# Nanobody mutations against a DUF2624 domain-containing protein

The target was a DUF2624 domain-containing protein from Bacillaceae, or possibly one domain of it.

Target sequence: MKLFETIINMKLNRITTGELLSFSAQQGVTLSNSEAEQIVRLLKGKSINIFDESQRKELLVQIEQIVGSNRAKQIEQLFYSLTGN

Starting nanobody (VHH), numbered sequentially rather than by an antibody scheme: EVQVVESGGGLVQPGGSLRLSCAASGFTSGDPVVRIGWYRQAPGNQHERVAIISYYGKTDYPDSVKGRFTISRDNAKNTGYLQMNSLKSEDTAVYYCATRAVRETALLETYWGQGTQVTVSS

The predicted pose of the binder on its target:
Amino acid sequence: MKLFETIINMKLNRITTGELLSFSAQQGVTLSNSEAEQIVRLLKGKSINIFDESQRKELLVQIEQIVGSNRAKQIEQLFYSLTGN
Amino acid sequence: EVQVVESGGGLVQPGGSLRLSCAASGFTSGDPVVRIGWYRQAPGNQHERVAIISYYGKTDYPDSVKGRFTISRDNAKNTGYLQMNSLKSEDTAVYYCATRAVRETALLETYWGQGTQVTVSS
Repeated sequence: MKLFETIINMKLNRITTGELLSFSAQQGVTLSNSEAEQIVRLLKGKSINIFDESQRKELLVQIEQIVGSNRAKQIEQLFYSLTGN
Repeated sequence: EVQVVESGGGLVQPGGSLRLSCAASGFTSGDPVVRIGWYRQAPGNQHERVAIISYYGKTDYPDSVKGRFTISRDNAKNTGYLQMNSLKSEDTAVYYCATRAVRETALLETYWGQGTQVTVSS
């Protein structure tokens, strides 16, 4: 795995609710504290590889169950920003 | 301190070419630059996106420059380039480089240069 990908995955593995709220707000996605905490629990300590398409898609399905389809699509765009695509 | 510096602007004839450079400094290995973009602004107009390139080289261009402009990047140097061919008077503008980086624990930040003038005139 390239250094770029390792750095991004490490940042997701250690993300806090506050960091997620700040990041999503900058991208125009409003999350409640409860929604952000639920998403963090999907990410923090889970060793997710966001560059793996299967893992990314599975994660987005789980996020959709928390925030609904519209905001899940916006979050998908945020993941594309992080993956350098 | 992060700095973004454009270079390579100038005066050229219609049909001519210029190559712009965008040098970003002050980033560490923990601050990946995920996107480099070129934007332009002529007097009285809003900023227009001219080209963007992702870390892995995916590019996007508006129809107004497609086929004439080519963006590239050197990830090791955090430097972007814009090759502008077949220049027209309509391309006259100040050209700005923007770099978007992942800083402070996945926080995306955009850094702009001061701009470089491109003038296409007979």

All structures and mutation effects described here were computed predictions, not measurements.

## p.Tyr56Gly

The first mutant removed the side chain of binder Tyr56, in CDR2, which lay against target Phe4 and Glu5 and hydrogen-bonded to Glu5. Its predicted grip on the target was looser than before, so the starting nanobody remained the working design. Gly56 could not be placed reliably. Glycine has neither a ring nor a hydroxyl, and losing them probably cost both packing and the hydrogen bond.

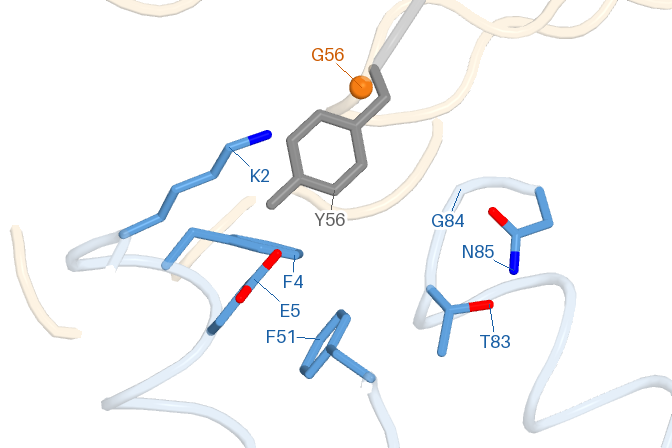
The p.Tyr56Gly site, with the old side chain in gray, the new residue in orange and target residues, including Phe4, Glu5 and Gly84, in blue. Only one of the repeated predictions is pictured each time, with dashes for its possible hydrogen bonds; a bond that most other predictions lack is treated as absent in the text.

## p.Leu108Ile

Binder Leu108, in CDR3, touched Phe23 and Ser81 on the target's helices and was changed to its isomer, isoleucine. In the prediction, this mutant looked like neither a better nor a worse binder than the working design, and it was not kept. Ile108 met target Phe23 and Leu82, while binder Pro32 gained contact with target Ile8. One aliphatic side chain apparently served about as well as the other.

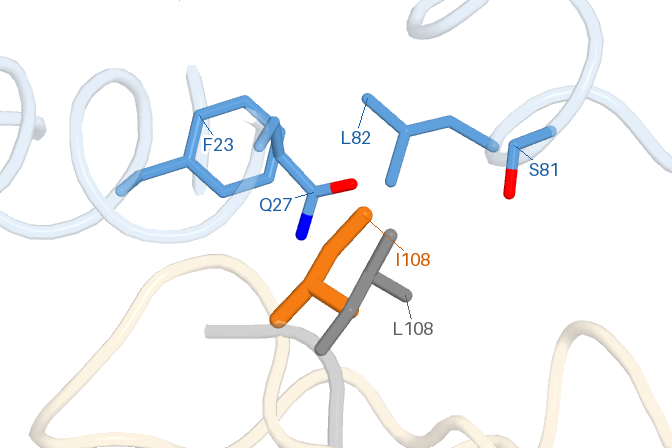
The p.Leu108Ile site with target Phe23, Gln27, Ser81 and Leu82.

## p.Tyr55Glu

Glutamate replaced binder Tyr55, a CDR2 residue that rested on target Phe4. The computed effect on binding, judged against the working design, was a large reduction, and Tyr55 stayed. The model gave no dependable position for Glu55. A carboxylate is costly to strip of water and was probably a poor partner for the nonpolar ring of Phe4.

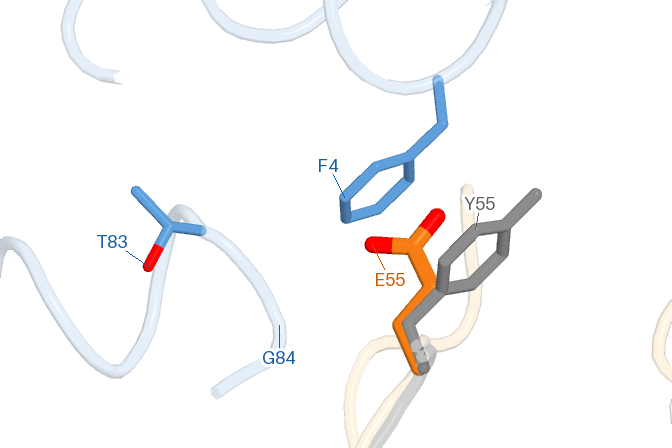
The p.Tyr55Glu mutant laid onto the earlier design's pose, with target Phe4, Thr83 and Gly84.

## p.Tyr55Phe

This mutation removed only the hydroxyl of binder Tyr55, the CDR2 neighbor of target Phe4. In terms of predicted binding, it was neither a gain nor a loss, and the working design did not change. Phe55 still lay against Phe4, although binder Tyr56 lost its packing against target Glu5. The comparison suggested that the ring mattered at position 55 and the hydroxyl was dispensable.

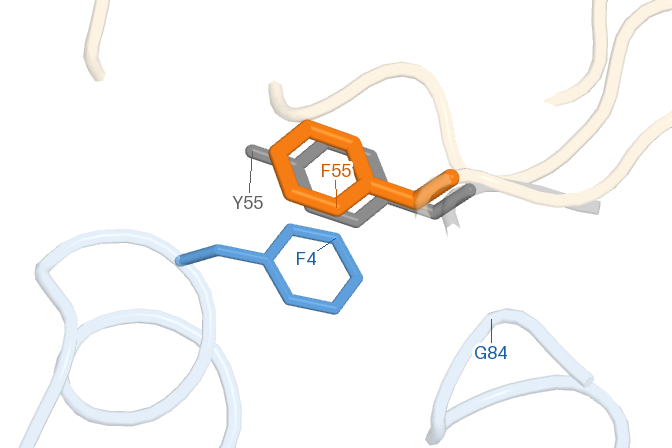
The p.Tyr55Phe site with target Phe4 and Gly84.

## p.Tyr56Phe

The same hydroxyl removal was made at binder Tyr56, which contacted target Phe4 and formed a hydrogen bond with Glu5. Against the working design, it was predicted to leave the nanobody a poorer binder, and it was dropped. The placement of Phe56 was uncertain. Because the ring was retained, the likeliest cause was the loss of a hydrogen-bond donor for Glu5.

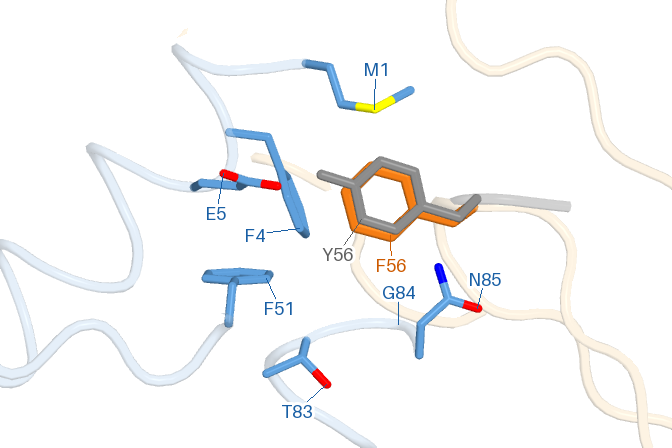
The p.Tyr56Phe site with target residues including Phe4, Glu5 and Gly84.

## p.Ala106Phe

Binder Ala106, in CDR3, only grazed target Lys11, Phe23 and Leu82 and was enlarged to phenylalanine. The mutant's modelled grip was no tighter or looser than before, so alanine was retained. Phe106 nestled among target Lys11, Leu12, Ile15, Phe23 and Leu82. There seemed to be room for a ring in this largely hydrophobic patch, but the contacts did not explain why filling it brought no benefit.

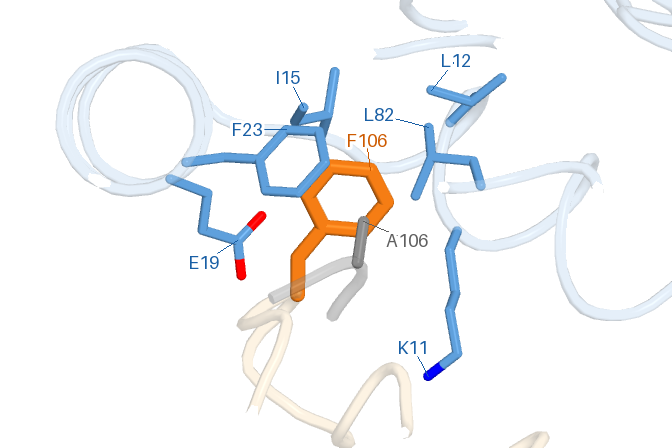
The p.Ala106Phe site with target Lys11, Leu12, Ile15, Glu19, Phe23 and Leu82.

## p.Val102Glu

Binder Val102, in CDR3, sat against the target's helical residues Ile8 and Lys11 and was changed to glutamate. In the model, the mutant looked like a far worse binder than the working design, and it was discarded. No trustworthy contacts emerged for Glu102. Although glutamate can pair with lysine, this site probably depended on a close nonpolar fit against Ile8 and the hydrocarbon stem of Lys11.

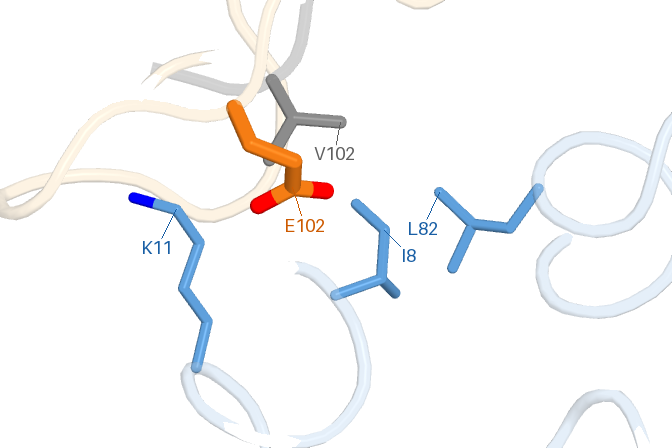
The p.Val102Glu site with target Ile8, Lys11 and Leu82.

## p.Tyr56Arg

Arginine took the place of binder Tyr56, putting a positive charge where the tyrosine had met target Phe4 and Glu5. The predicted effect on binding was a reduction, and the working design kept its tyrosine. Arg56 had no well-defined placement. A salt bridge to Glu5 was chemically possible, but a flexible, charged side chain apparently could not substitute for a rigid ring tipped with a hydroxyl.

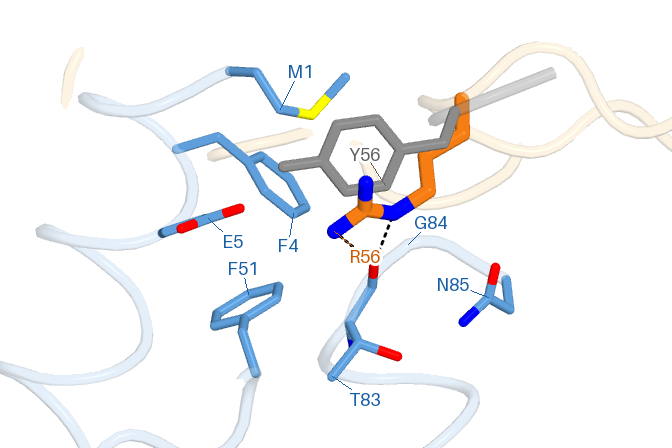
The p.Tyr56Arg site with target residues including Met1, Phe4 and Glu5.

## p.Pro32Val

In CDR1, binder Pro32 touched target Phe4 and Ile7 and was mutated to valine. Predicted affinity for the target improved, and this mutant became the working design.

Val32 touched the same target residues, and the differences appeared elsewhere. Binder Glu104 gained a backbone hydrogen bond to target Lys11, and binder Leu107 reached target Ile15. Packing was lost between binder Tyr56 and target Glu5, and between binder Thr105 and target Glu19. Removing proline's backbone constraint may have let the loops settle differently on the target.

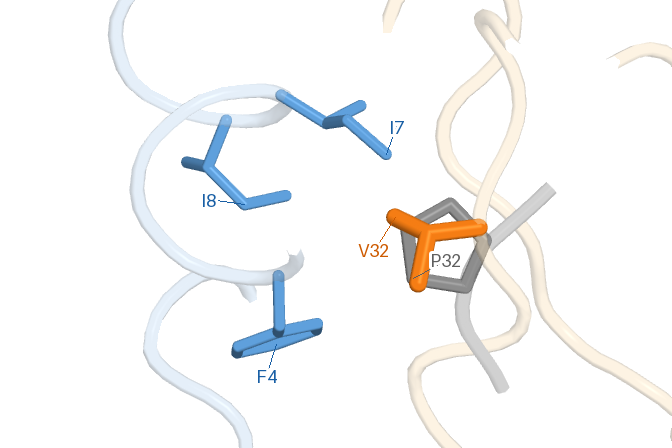
The p.Pro32Val site with target Phe4, Ile7 and Ile8.

## p.Tyr55Arg

With Val32 in place, binder Tyr55, still lying against target Phe4, was changed to arginine. In terms of computed binding, this was a large step backward from the working design, and it was not carried forward. Arg55 could not be located with confidence. Both charges had now fared badly here while phenylalanine was tolerated, which pointed to a need for an uncharged ring beside Phe4.

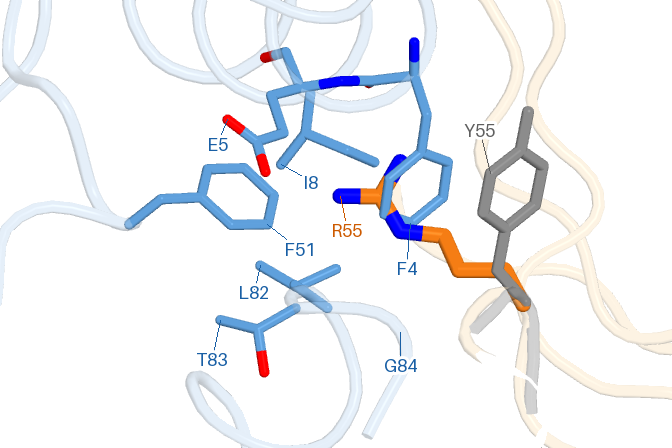
The p.Tyr55Arg mutant laid onto the earlier design's pose, with target residues including Phe4, Glu5 and Gly84.

## p.Val102Ile

Isoleucine added a single carbon to binder Val102, which contacted target Ile8 and Lys11. The mutation was predicted to leave the nanobody a far poorer binder than the working design, so valine stayed. The model did not settle on a position for Ile102, leaving no contacts to explain the size of the loss. Together with the glutamate result, it suggested a tight space in which even a slightly longer nonpolar side chain did not fit.

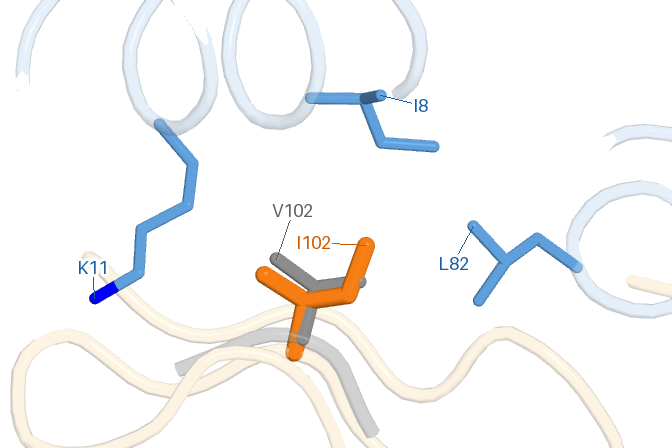
The p.Val102Ile site with target Ile8, Lys11 and Leu82.

## p.Val32Ala

Binder Val32, against target Phe4 and Ile7, was trimmed to alanine. The mutant's predicted grip was tighter than before, and it became the working design. Ala32 kept the same partners, so the contacts alone did not account for the gain. Since valine had outdone proline and alanine had outdone valine, a small residue that restricts the backbone less may have suited this approach to the target helix.

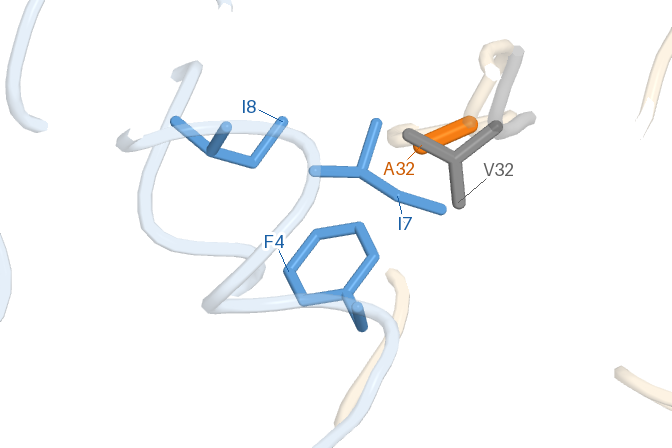
The p.Val32Ala site with target Phe4, Ile7 and Ile8.

## p.Tyr56Phe on the Ala32 background

In the working design, binder Tyr56 now touched target Lys2, Phe4 and Gly84, hydrogen-bonded to Glu5 and shared a backbone-to-backbone hydrogen bond with Gly84. Phenylalanine was substituted again. The modelled mutant looked like a worse binder and was set aside.

Phe56 retained only the contact with Phe4, and neighboring binder Tyr55 lost its own backbone hydrogen bond with target Gly84. The hydroxyl's link to Glu5 may therefore have helped hold CDR2 where its backbone could pair with the target's C-terminal loop.

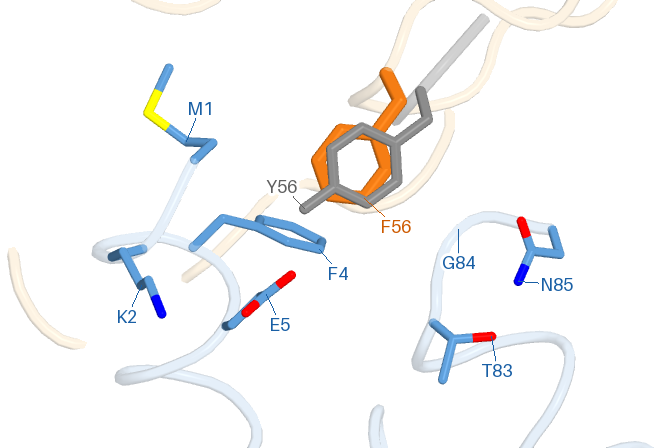
The p.Tyr56Phe site with target residues including Lys2, Phe4, Glu5 and Gly84.

## p.Arg103Trp

Binder Arg103, in CDR3, made a backbone hydrogen bond to target Lys11 and was replaced by tryptophan. The predicted effect on binding, judged against the working design, was a large reduction, and arginine was kept. Trp103 had no reliable placement. A backbone bond does not require a particular side chain, so that contact did not explain the loss. The bulky indole or the missing charge may have altered the shape of CDR3.

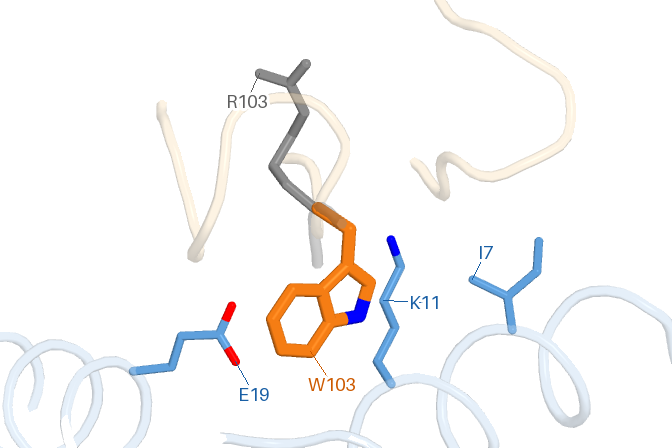
The p.Arg103Trp site with target Ile7, Lys11 and Glu19.

## p.Tyr56Leu

Leucine replaced binder Tyr56 amid target Lys2, Phe4, Glu5 and Gly84. Computed affinity for the target was reduced, and the working design stood. Leu56 touched only target Met1, and binder Tyr55 again lost its backbone hydrogen bond with Gly84. Hydrophobic bulk alone seemed insufficient, consistent with the other substitutions here, none of which offered both a ring and a hydroxyl.

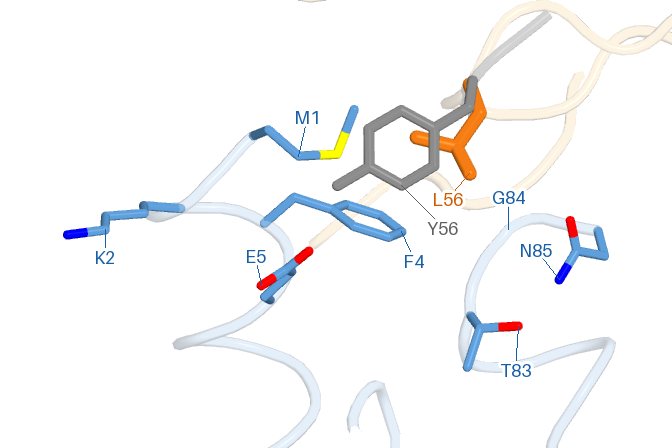
The p.Tyr56Leu site with target residues including Met1, Phe4, Glu5 and Gly84.

## p.Lys58Thr

Binder Lys58, in CDR2, leaned on target Asn85 at the end of the chain and was shortened to threonine. In terms of expected binding, this was neither a gain nor a loss, and lysine was retained. Thr58 only brushed Asn85, which suggested that this contact and the lysine's charge contributed little.

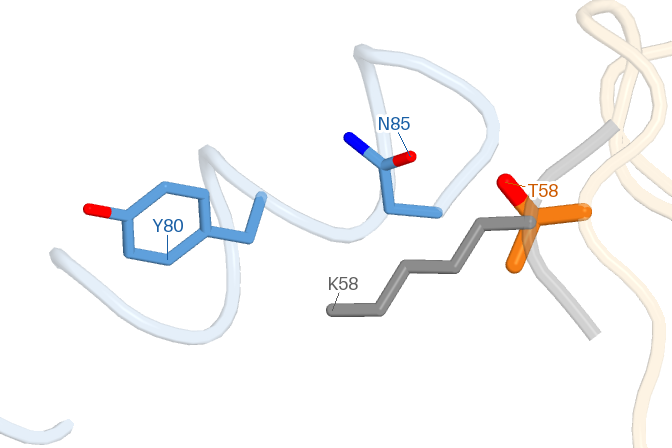
The p.Lys58Thr site with target Tyr80 and Asn85.

## p.Tyr55Glu on the Ala32 background

Glutamate was tried again at binder Tyr55, which by now lay against target Phe4 and Gly84 and formed a main-chain hydrogen bond with Gly84. The mutation was predicted to leave the nanobody a much poorer binder than the working design, and it was rejected. The position of Glu55 was again unresolved. Its backbone could in principle still have bonded to Gly84, so exchanging a ring for a charge remained the likely cause.

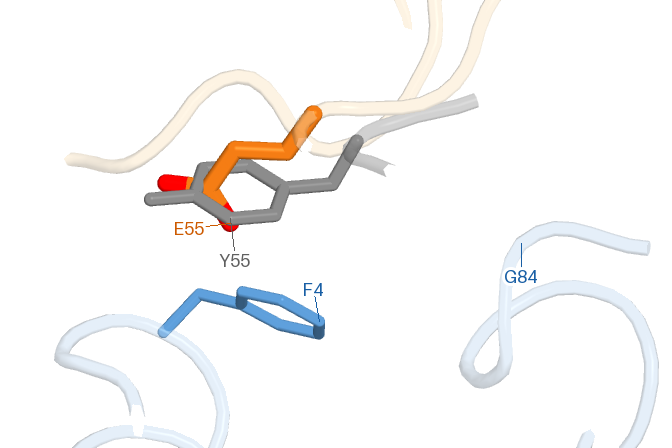
The p.Tyr55Glu site with target Phe4 and Gly84.

## p.Leu108Met

Binder Leu108, which contacted target Phe23 and Leu82 in the working design, was changed to methionine. The mutant's computed grip on the target was tighter than before, and the mutation was kept. Met108 had the same partners, while binder Leu107 lost contact with target Ile15, so the contacts offered no clear explanation. Unbranched, flexible methionine may have fitted this hydrophobic surface more closely than leucine or isoleucine.

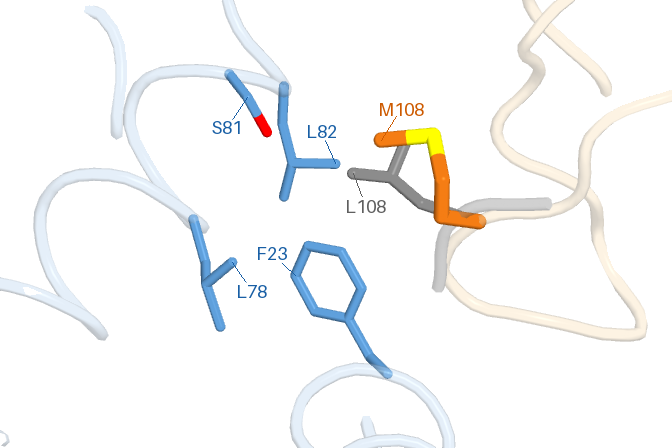
The p.Leu108Met site with target Phe23, Leu78, Ser81 and Leu82.

## The design with p.Pro32Ala and p.Leu108Met

The best design carried p.Pro32Ala, reached by way of valine, and p.Leu108Met. It was predicted to bind far better than the starting nanobody, although confidence in its modelled interface was moderate.

Final sequence: EVQVVESGGGLVQPGGSLRLSCAASGFTSGDAVVRIGWYRQAPGNQHERVAIISYYGKTDYPDSVKGRFTISRDNAKNTGYLQMNSLKSEDTAVYYCATRAVRETALMETYWGQGTQVTVSS

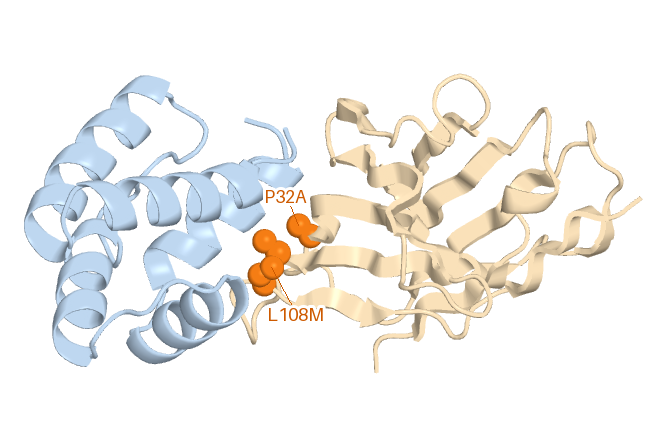
The whole final complex, with the target in pale blue, the binder in pale orange and the side chains of binder Ala32 and Met108 as orange spheres.

## What the predictions favored against this target

Target Phe4 was the hub for CDR1 and CDR2, contacted by binder Ala32, Val34, Tyr55 and Tyr56. The predictions favored a small residue at position 32, an aromatic ring at 55 (tyrosine or phenylalanine), and specifically tyrosine at 56, probably because its hydroxyl reached target Glu5. Binder Ser54, Tyr55 and Tyr56 also hydrogen-bonded to the backbone of target Gly84.

In CDR3, the predictions favored valine at 102 against target Ile8 and Lys11, and arginine over tryptophan at 103, where the backbone, like that of binder Glu104, bonded to Lys11. Target Phe23 and Leu82 were covered by the binder's hydrophobic residues 107 and 108, with methionine the best of those tried at 108. Binder Val34, Ser54, Glu104 and Leu107 were never varied, so their preferences remained unknown.

Extra bulk at binder position 106 and a shorter side chain at 58 made little predicted difference. The changes to avoid, according to the predictions, were a charge of either sign at 55, loss of tyrosine at 56, a side chain longer than valine at 102, and tryptophan at 103.